# Minibinder design against FlbT

A histidine stands among leucines, alanines and a valine on a helix of FlbT, the flagellar biosynthesis repressor from Rhodospirillales. This largely nonpolar surface, with arginines along its edges, is the site for a 91-residue helical minibinder. All structures and binding effects here are predicted by computation, and none is measured in the laboratory.

Target sequence: MRDSIRKRIGRMSALILELKQGESMILNGAVIRFKTRTRIELNSQARFLFGKQIMPEEQAVSRAQKLYYALQQAYIGDETARPAALLRAHALIVECQRNSDPSQAELFERLQRGLAGGAGFETLKLARQLIREEGAAES

Starting binder: MESPSRYSSSNEENTLRILRETLSNLSPEEIEEFIRILLEQLIQKIRNLLRQARRDPEDRDQLIREIIREIRRFFRIVREIREVARELRRQ

Folding the sequences together gives this model.
């Protein structure tokens, strides 16, 4: 039940997050590890990932996983490295689309719109869906 | 004798290598599509900063300087992308 803490993020109210002891968060490129159970309030717009949302670099093996990792870097990485991450994400979307089944056309259209719209968390969810479809096809 | 193997930045060298490799896999049309993506993101950021400036007039000068800085960064990045892409075609 606590895994849904990110779903309570609202646009109109202050953002309150509860982090568990030992849990990591990435905020604006900085990795933060919480040594104790902590509640934080974000009073402005921020991009962050925590827990299992964070894909380790060594896990990014397939093209779809590399796309997730590039989008992750664009979303919560260092601002100076953001353009390179976006370029890599763009190239990976192009490459994946060239090799895709026509049934995936809508997913790639949404990925491209997500990238153009700012490469936000929604775009990461689309990349996760691509990873799931990649795994289902390979059995 | 100290080793003179001090590099300016391993992240910068890695970034440049990724840039060249990534651009080499894109057609000129796909590179220009990426530039359009960057422009669209810039426009959205400018719109957000202008909306913030209307909401907080005392911060207007600071927010305008931020907009100018973002525009300069965009042109610098686009110039770098086009220079690298042009260099790759000559090889």
């Amino acid at each position: 039940m606590r895994d849904s803490i990110r779903k309570r993020i609202g646009r109109m109210s202050a953002l309150i997050l509860e982090l568990k002891q030992g849990e990591s968060m990435i905020l604006n490129g900085a990795v933060i590890r919480f040594k104790t159970r902590t509640r934080i309030e974000l009073n402005s717009q921020a991009r962050f990932l925590f827990g299992k949302q964070i894909m380790p670099e060594e896990q990014a093996v397939s093209r779809a996983q590399k796309l997730y990792y590039a989008l992750q870097q664009a979303y919560i990485g260092d601002e100076t490295a953001r353009p390179a991450a976006l370029l890599r994400a763009h190239a990976l979307i192009v490459e994946c689309q060239r090799n895709s089944d026509p049934s995936q056309a809508e997913l790639f259209e949404r990925l491209q719109r997500g990238l153009a719209g700012g490469a936000g968390f929604e775009t990461l969810k689309l990349a996760r869906q691509l990873i799931r479809e990649e795994g289902a096809a390979e059995s | 004798m100290e080793s003179p193997s001090r590099y300016s930045s391993s992240n910068e060298e890695n970034t440049l290598r990724i840039l060249r490799e990534t651009l080499s896999n894109l057609s000129p049309e796909e590179i220009e599509e990426f530039i359009r993506i960057l422009l669209e993101q810039l426009i959205q950021k400018i719109r957000n900063l202008l909306r913030q400036a209307r909401r907080d007039p005392e911060d207007r000068d600071q927010l305008i300087r931020e907009i100018i800085r973002e525009i300069r960064r965009f042109f610098r990045i686009v110039r770098e992308i086009r220079e690298v892409a042009r260099e790759l075609r000559r090889q």

The histidine is target His90, and the binder's second helix meets it with Glu30, Glu33, Phe34 and Ile37. The binder's first helix lies against target Leu87, and its third reaches target Pro83. Each step mutates the baseline, the best binder so far, which is replaced only when a variant is predicted to outperform it.

Step 1. Leu26Trp, Glu30Trp and Phe34Val bring a large predicted loss of affinity. In the baseline, loop residue Leu26 rests on target Ala91, Glu30 forms a salt bridge with target Arg98, and Phe34 lies against target Leu86, Leu87 and His90. The variant has no reliable pose, so crowding by the tryptophans, the missing charge and the missing phenyl ring are all possible causes.

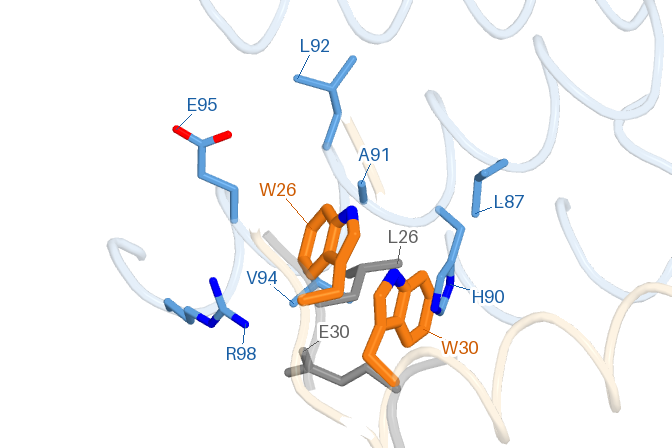
Glu30Trp and Leu26Trp laid onto the baseline pose near target His90, Ala91 and Arg98, with old side chains gray, new ones orange and target residues blue. Here and below, any dashes link polar atoms that lie close in one sampled model; the text goes by what most predictions agree on, which may be fewer bonds.

Step 2. Glu30Thr, Ile37Lys and Glu40Tyr are expected to reduce binding sharply. Thr30 keeps the backbone hydrogen bond to target His90 but loses target Val94 and Arg98. Lys37 retains the isoleucine's contacts with target His90, Leu115 and Ala116 and adds a hydrogen bond to target Gln112, while Tyr40 only grazes target Ala116. The new bond apparently cannot offset the losses, even with binder Leu19 now reaching target Ala84.

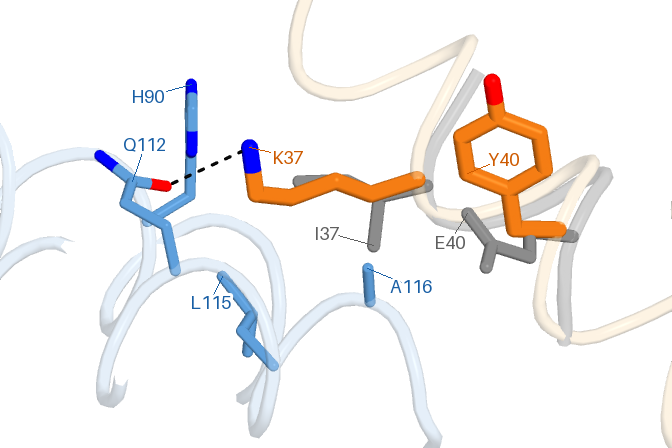
Ile37Lys and Glu40Tyr with target His90, Gln112, Leu115 and Ala116.

Step 3. The variant with Ile18Thr, Leu26Gln and Phe34Glu is modelled as binding far less strongly than the baseline. Ile18 only brushes target Arg88, but the other two residues cover nonpolar surface. No dependable pose emerges, plausibly because polar groups, especially a carboxylate beside the target's leucines, are costly to remove from water.

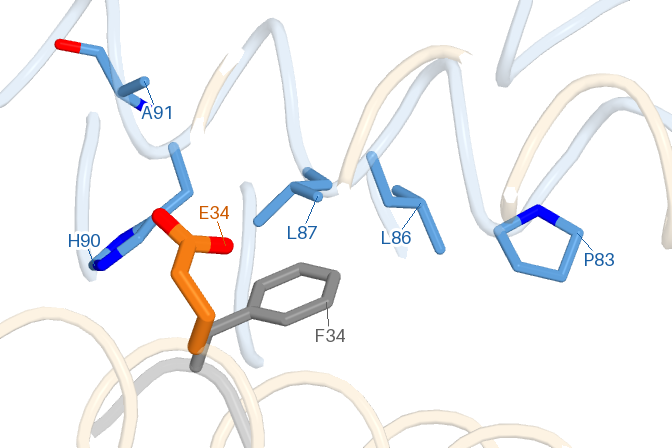
Phe34Glu laid onto the baseline pose beside target Leu86, Leu87 and His90.

Step 4. For Leu23Phe with Asn25Tyr, both in the first helix, the prediction is greatly weakened binding. Phe23 sits on target Leu87 as the leucine did, and position 25 goes from a glancing contact with target Arg98 to a backbone hydrogen bond. These contacts do not explain the loss.

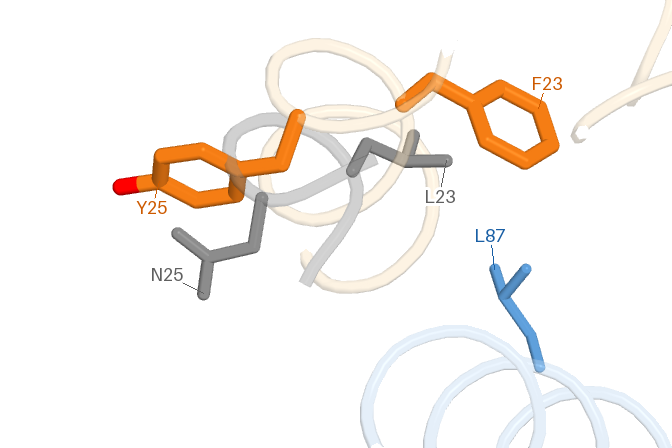
Leu23Phe and Asn25Tyr with target Leu87.

Step 5. Glu30Asp and Ile77Glu give a steep drop in predicted affinity. Asp30 still meets target His90 and Val94 but, one methylene shorter, makes no salt bridge to target Arg98. Glu77, in the third helix, puts a charge against the nonpolar ring of target Pro83 where isoleucine had been. Either change could be responsible.

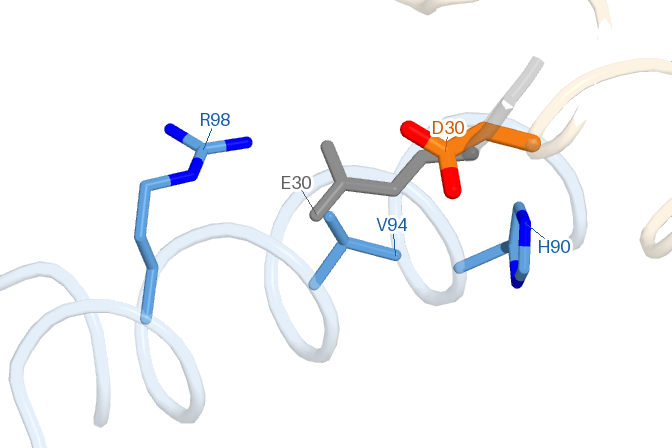
Glu30Asp with target His90, Val94 and Arg98.

Step 6. Leu23Thr, Ile37Leu and Gln41Tyr are predicted to reduce binding heavily. The smaller Thr23 hardly reaches target Leu87. Leu37 keeps target Ala116 but loses target His90 and Leu115, suggesting that branching matters as well as size. Tyr41 stays on target Gly118 without the glutamine's hydrogen bonds to target Arg82 and the Leu115 backbone.

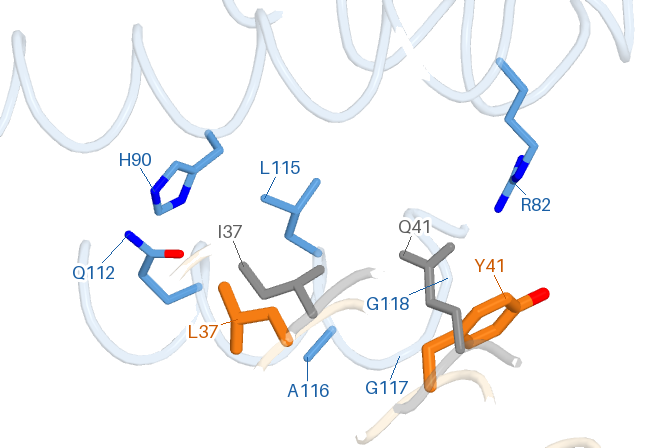
Gln41Tyr and Ile37Leu with target Arg82, His90, Leu115, Ala116 and Gly118.

Step 7. With Phe34Tyr and Ile77Asp, the binder is expected to hold the target much less strongly than the baseline does. Tyr34 keeps the phenylalanine's contacts and adds hydrogen bonds to the target backbone at Pro83 and Leu87. However, Asp77 loses target Pro83 and the pose shifts. Accommodating the hydroxyl, giving up the isoleucine, or both may cost more than the bonds return.

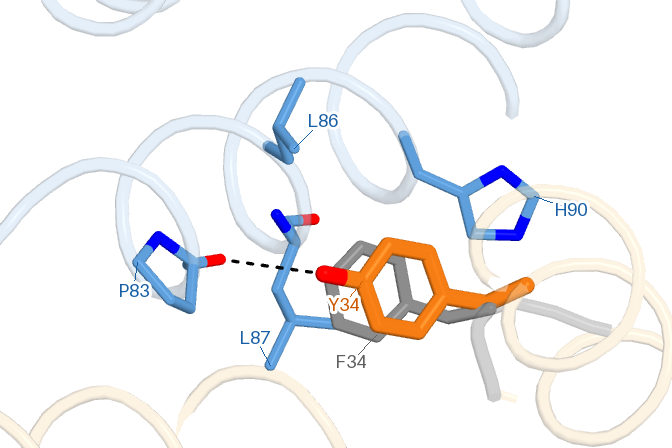
Phe34Tyr with target Pro83, Leu86, Leu87 and His90.

Step 8. Leu23Val and Glu40Leu leave computed binding much weaker. Val23 scarcely touches target Leu87, and Leu40 makes less contact with target Ala116 than the glutamate did. Valine, like threonine in step 6, seems too short for position 23, although neither is tested alone.

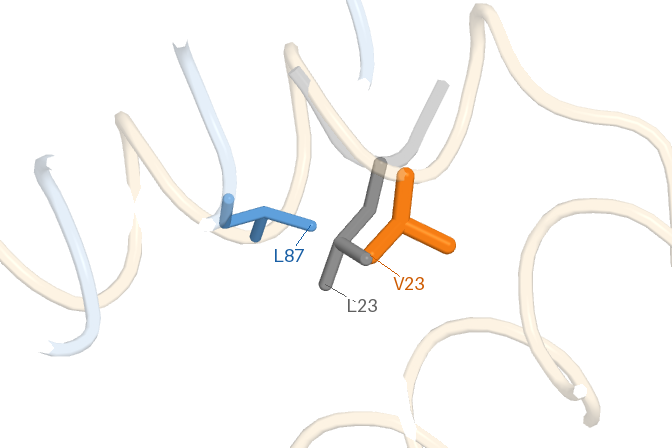
Leu23Val with target Leu87.

Step 9. Asn25Lys, Gln41Ile and Gln52Glu bring a predicted gain of affinity. Ile41 gives up the glutamine's hydrogen bonds and lies against target Ala116 and Gly118, whose small size may let a nonpolar side chain sit close. Lys25 only skims target Arg98, as the asparagine did, and position 52 has no lasting target contact before or after. Position 41 shows the clearest change, but its effect is not isolated. All three mutations enter the baseline.

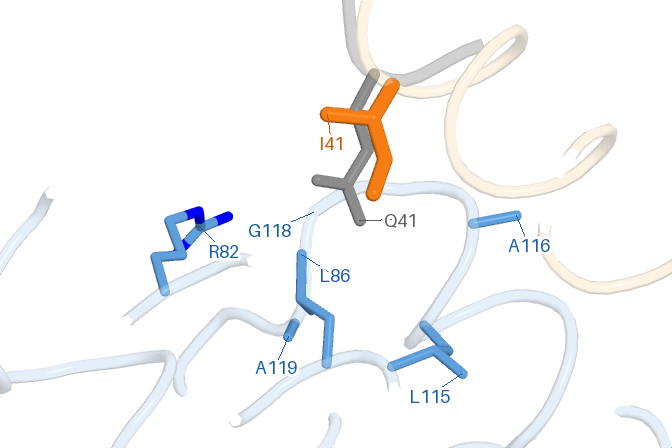
Gln41Ile with target Arg82, Leu115, Ala116 and Gly118.

Step 10. Thr15Leu, Ile18Glu and Phe34Ile are expected to reduce binding severely. In the new baseline, Thr15 grazes target Thr80 and Ile18 rests on target Ala84 and Arg88. The variant cannot be placed reliably. Isoleucine keeps position 34 hydrophobic but offers no flat ring to target His90, and the charge at 18 may also contribute.

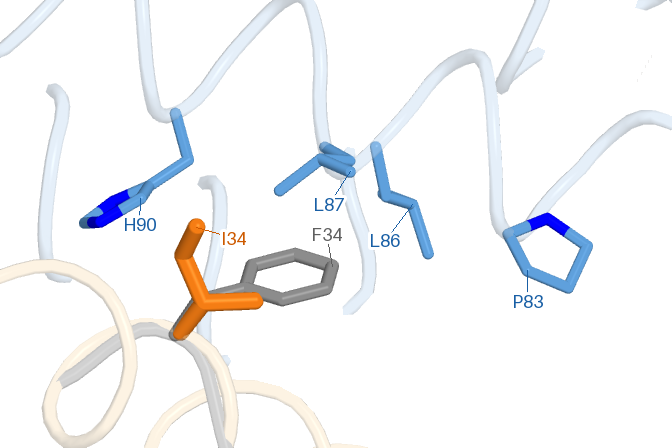
Phe34Ile laid onto the baseline pose beside target Leu86, Leu87 and His90.

Step 11. The Ile18Leu, Glu33Asn and Ile37Trp variant is predicted to bind far less strongly than the baseline. Its pose is uncertain, so the new contacts are unknown. Tryptophan may be too bulky for the isoleucine's place among target His90, Leu115 and Ala116, and asparagine has less reach than the glutamate that lay along the histidine.

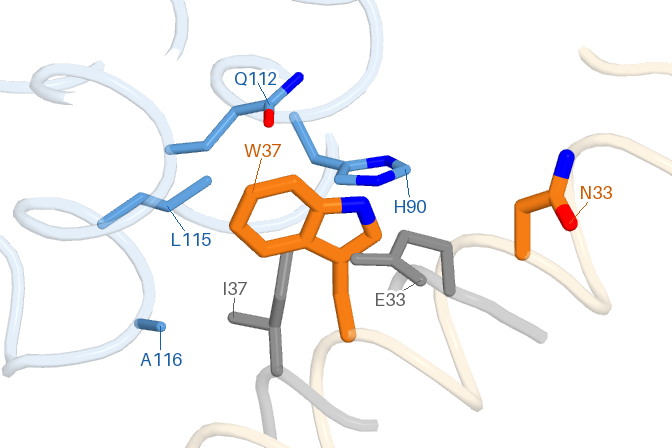
Ile37Trp and Glu33Asn with target His90, Gln112, Leu115 and Ala116.

Step 12. For Leu19Phe with Glu30Ile, the prediction is weakened binding. Where Leu19 only brushed target Leu87, Phe19 covers target Pro83, Ala84 and Leu87. Ile30 preserves the contacts with target His90 and Val94 but cannot pair with target Arg98. The missing salt bridge is a plausible cause, though more contact at 19 need not mean a better fit.

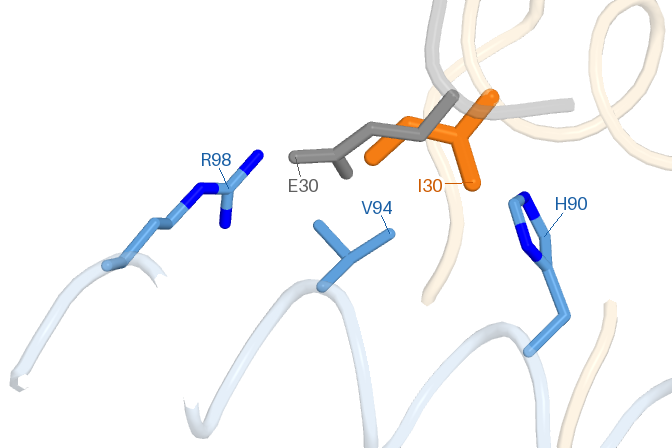
Glu30Ile with target His90, Val94 and Arg98.

Step 13. Ile18Leu, Phe34Leu and Arg73Glu cause a large loss of computed affinity. The baseline's Arg73, in the third helix, makes a salt bridge with target Glu79 and a hydrogen bond to its backbone, so glutamate there could turn attraction into repulsion. Position 34 also loses its ring, and as with valine, glutamate and isoleucine there, no convincing pose is found.

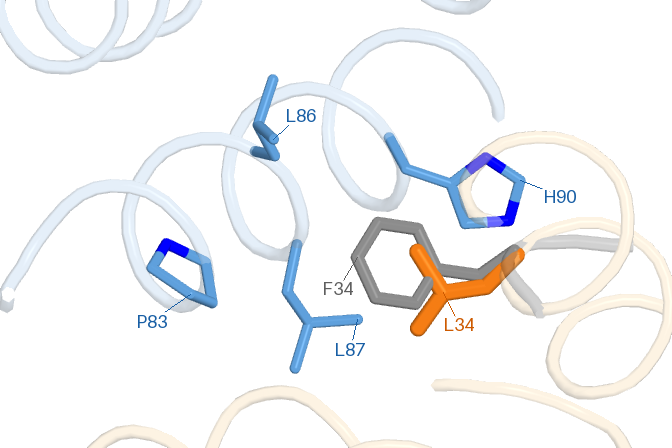
Phe34Leu laid onto the baseline pose beside target Leu86, Leu87 and His90.

Step 14. Thr22Phe and Leu23Tyr are modelled as reducing binding greatly. The binder adopts a different pose, in which Phe22 touches target Leu87 and His90 instead of Leu87 and Arg88, and Tyr23 loses the leucine's hold on target Leu87. Two adjacent rings may not fit between the first helix and the target.

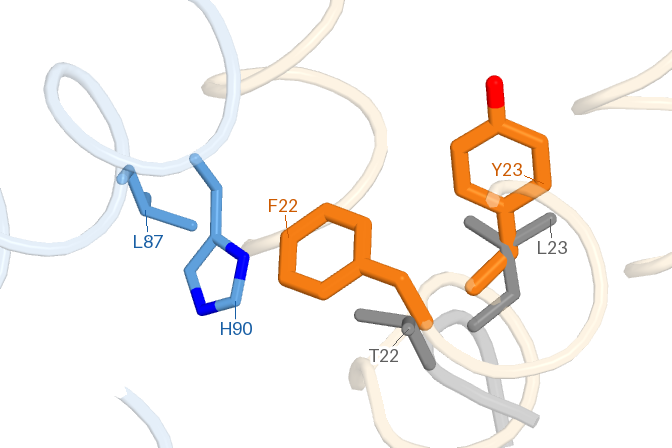
Thr22Phe and Leu23Tyr with target Leu87 and His90, the old binder laid onto the new pose.

Step 15. Carrying Leu26Phe, Glu33Gly and Ile37Ala, the binder is expected to bind much less strongly than the baseline. No trustworthy pose results. Glycine and alanine strip away side chains that meet target His90, glycine tends to destabilize a helix, and phenylalanine may crowd target Ala91.

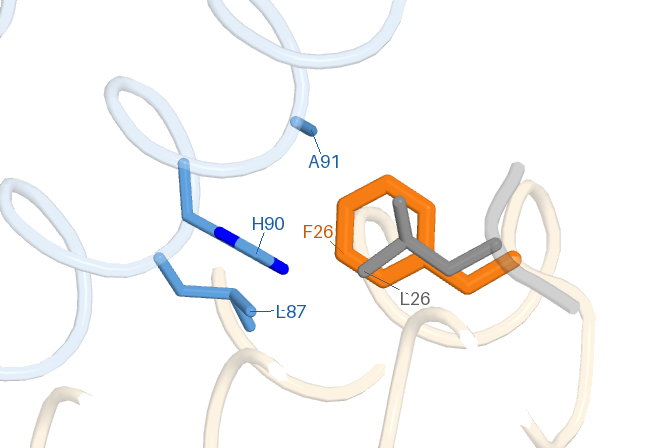
Leu26Phe laid onto the baseline pose beside target Leu87, His90 and Ala91.

Step 16. Lys25Val and Glu40Trp leave predicted binding weaker. Val25 gains a backbone hydrogen bond to target Arg98, and binder Lys45 forms a salt bridge with target Glu79. Trp40, however, only skims target Ala116 and Gly117. Like tyrosine and leucine before it, it sits less closely than glutamate, suggesting that this edge offers no pocket for a hydrophobic group.

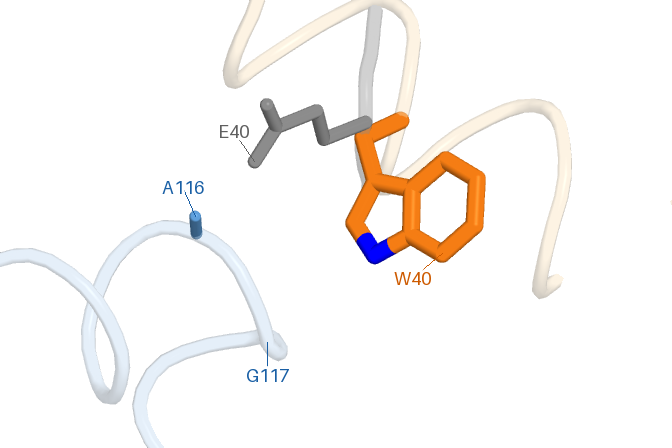
Glu40Trp with target Ala116 and Gly117.

Step 17. Leu26Met and Glu30Arg bring a major predicted loss of affinity. Met26 contacts target Leu87 in place of Ala91. Arg30 keeps target Val94 but loses both the backbone hydrogen bond to target His90 and the salt bridge to target Arg98, which it would probably repel.

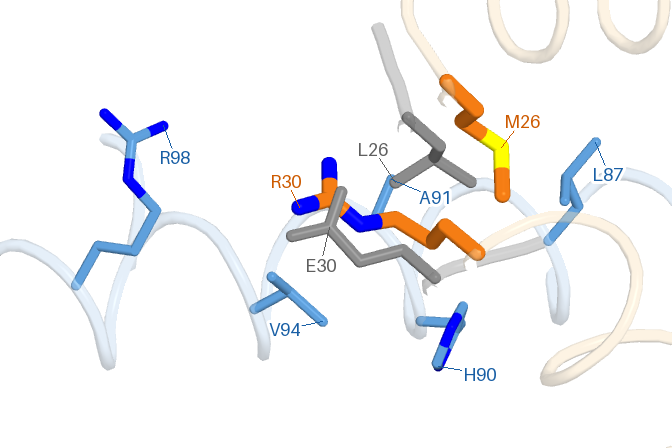
Glu30Arg and Leu26Met with target Leu87, His90, Ala91, Val94 and Arg98.

Step 18. Leu19Met and Thr22Ser are predicted to improve binding. Met19 settles on target Leu87, which the leucine only grazed, and Ser22 keeps target Leu87 while releasing target Arg88. Binder Leu26 gains target Val94, and binder Ile37 loses target His90. A flexible methionine together with a smaller neighbor may let the first helix seat better. Both mutations enter the baseline.

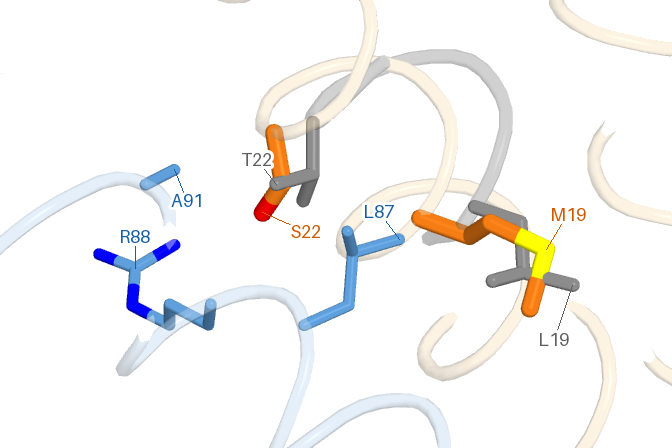
Thr22Ser and Leu19Met with target Leu87, Arg88 and Ala91.

Step 19. The variant with Glu30Ile and Ile37Pro is computed to bind far less strongly than the baseline. It has no reliable pose. Ile30 was compatible with a defined pose in step 12, which casts suspicion on the proline: it replaces the side chain on target Leu115 and Ala116 and lacks the amide hydrogen that a helix needs.

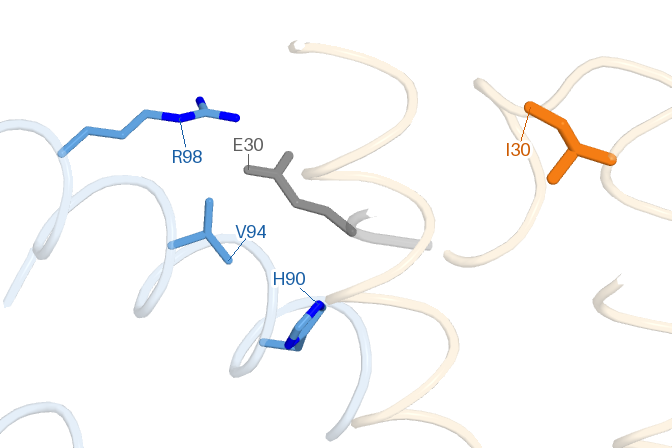
Glu30Ile laid onto the baseline pose beside target His90, Val94 and Arg98.

The best design overall comes from step 18 and carries Leu19Met, Thr22Ser, Asn25Lys, Gln41Ile and Gln52Glu. It is predicted to bind better than the starting design, with a confidently modelled interface.

Final binder: MESPSRYSSSNEENTLRIMRESLSKLSPEEIEEFIRILLEILIQKIRNLLREARRDPEDRDQLIREIIREIRRFFRIVREIREVARELRRQ

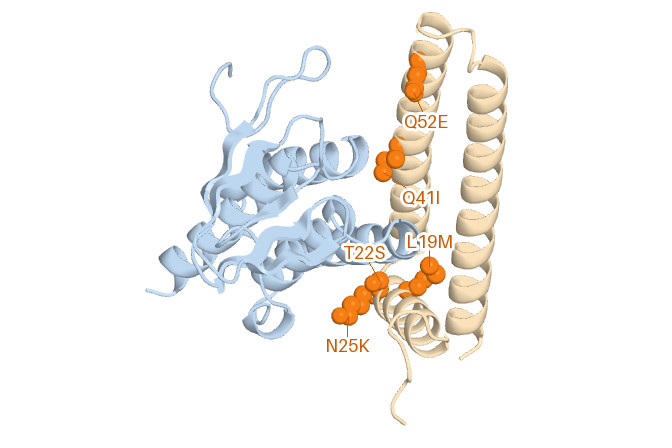
The final complex, with the target pale blue, the binder pale orange and side chains that differ from the start as orange spheres.

Because every step combines mutations, the target's preferences are inferences. The predictions favor a close-fitting nonpolar core around target Leu87 and His90. On the binder, that means phenylalanine at 34, leucine at 23 and 26, and methionine at 19 paired with serine at 22. Isoleucines extend this surface: 37 on target Leu115 and Ala116, 41 on target Gly118, 77 on target Pro83 and 18 on target Arg88.

At the rim, the predictions favor glutamate at binder position 30, which has the charge and reach for target Arg98 while lying on target Val94. The final binder also keeps Glu33 along target His90 and pairs Glu21 with target Arg88.

The predictions disfavor replacing Phe34 or Glu30, shortening Leu23, putting rings at 22, 23 or 26, placing acids at 77 or bulky hydrophobic groups at 40, and introducing glycine or proline into the second helix. Added hydrogen bonds repeatedly accompany weaker predicted binding, so they are a poor guide here unless the nonpolar fit and the salt bridge to target Arg98 are preserved.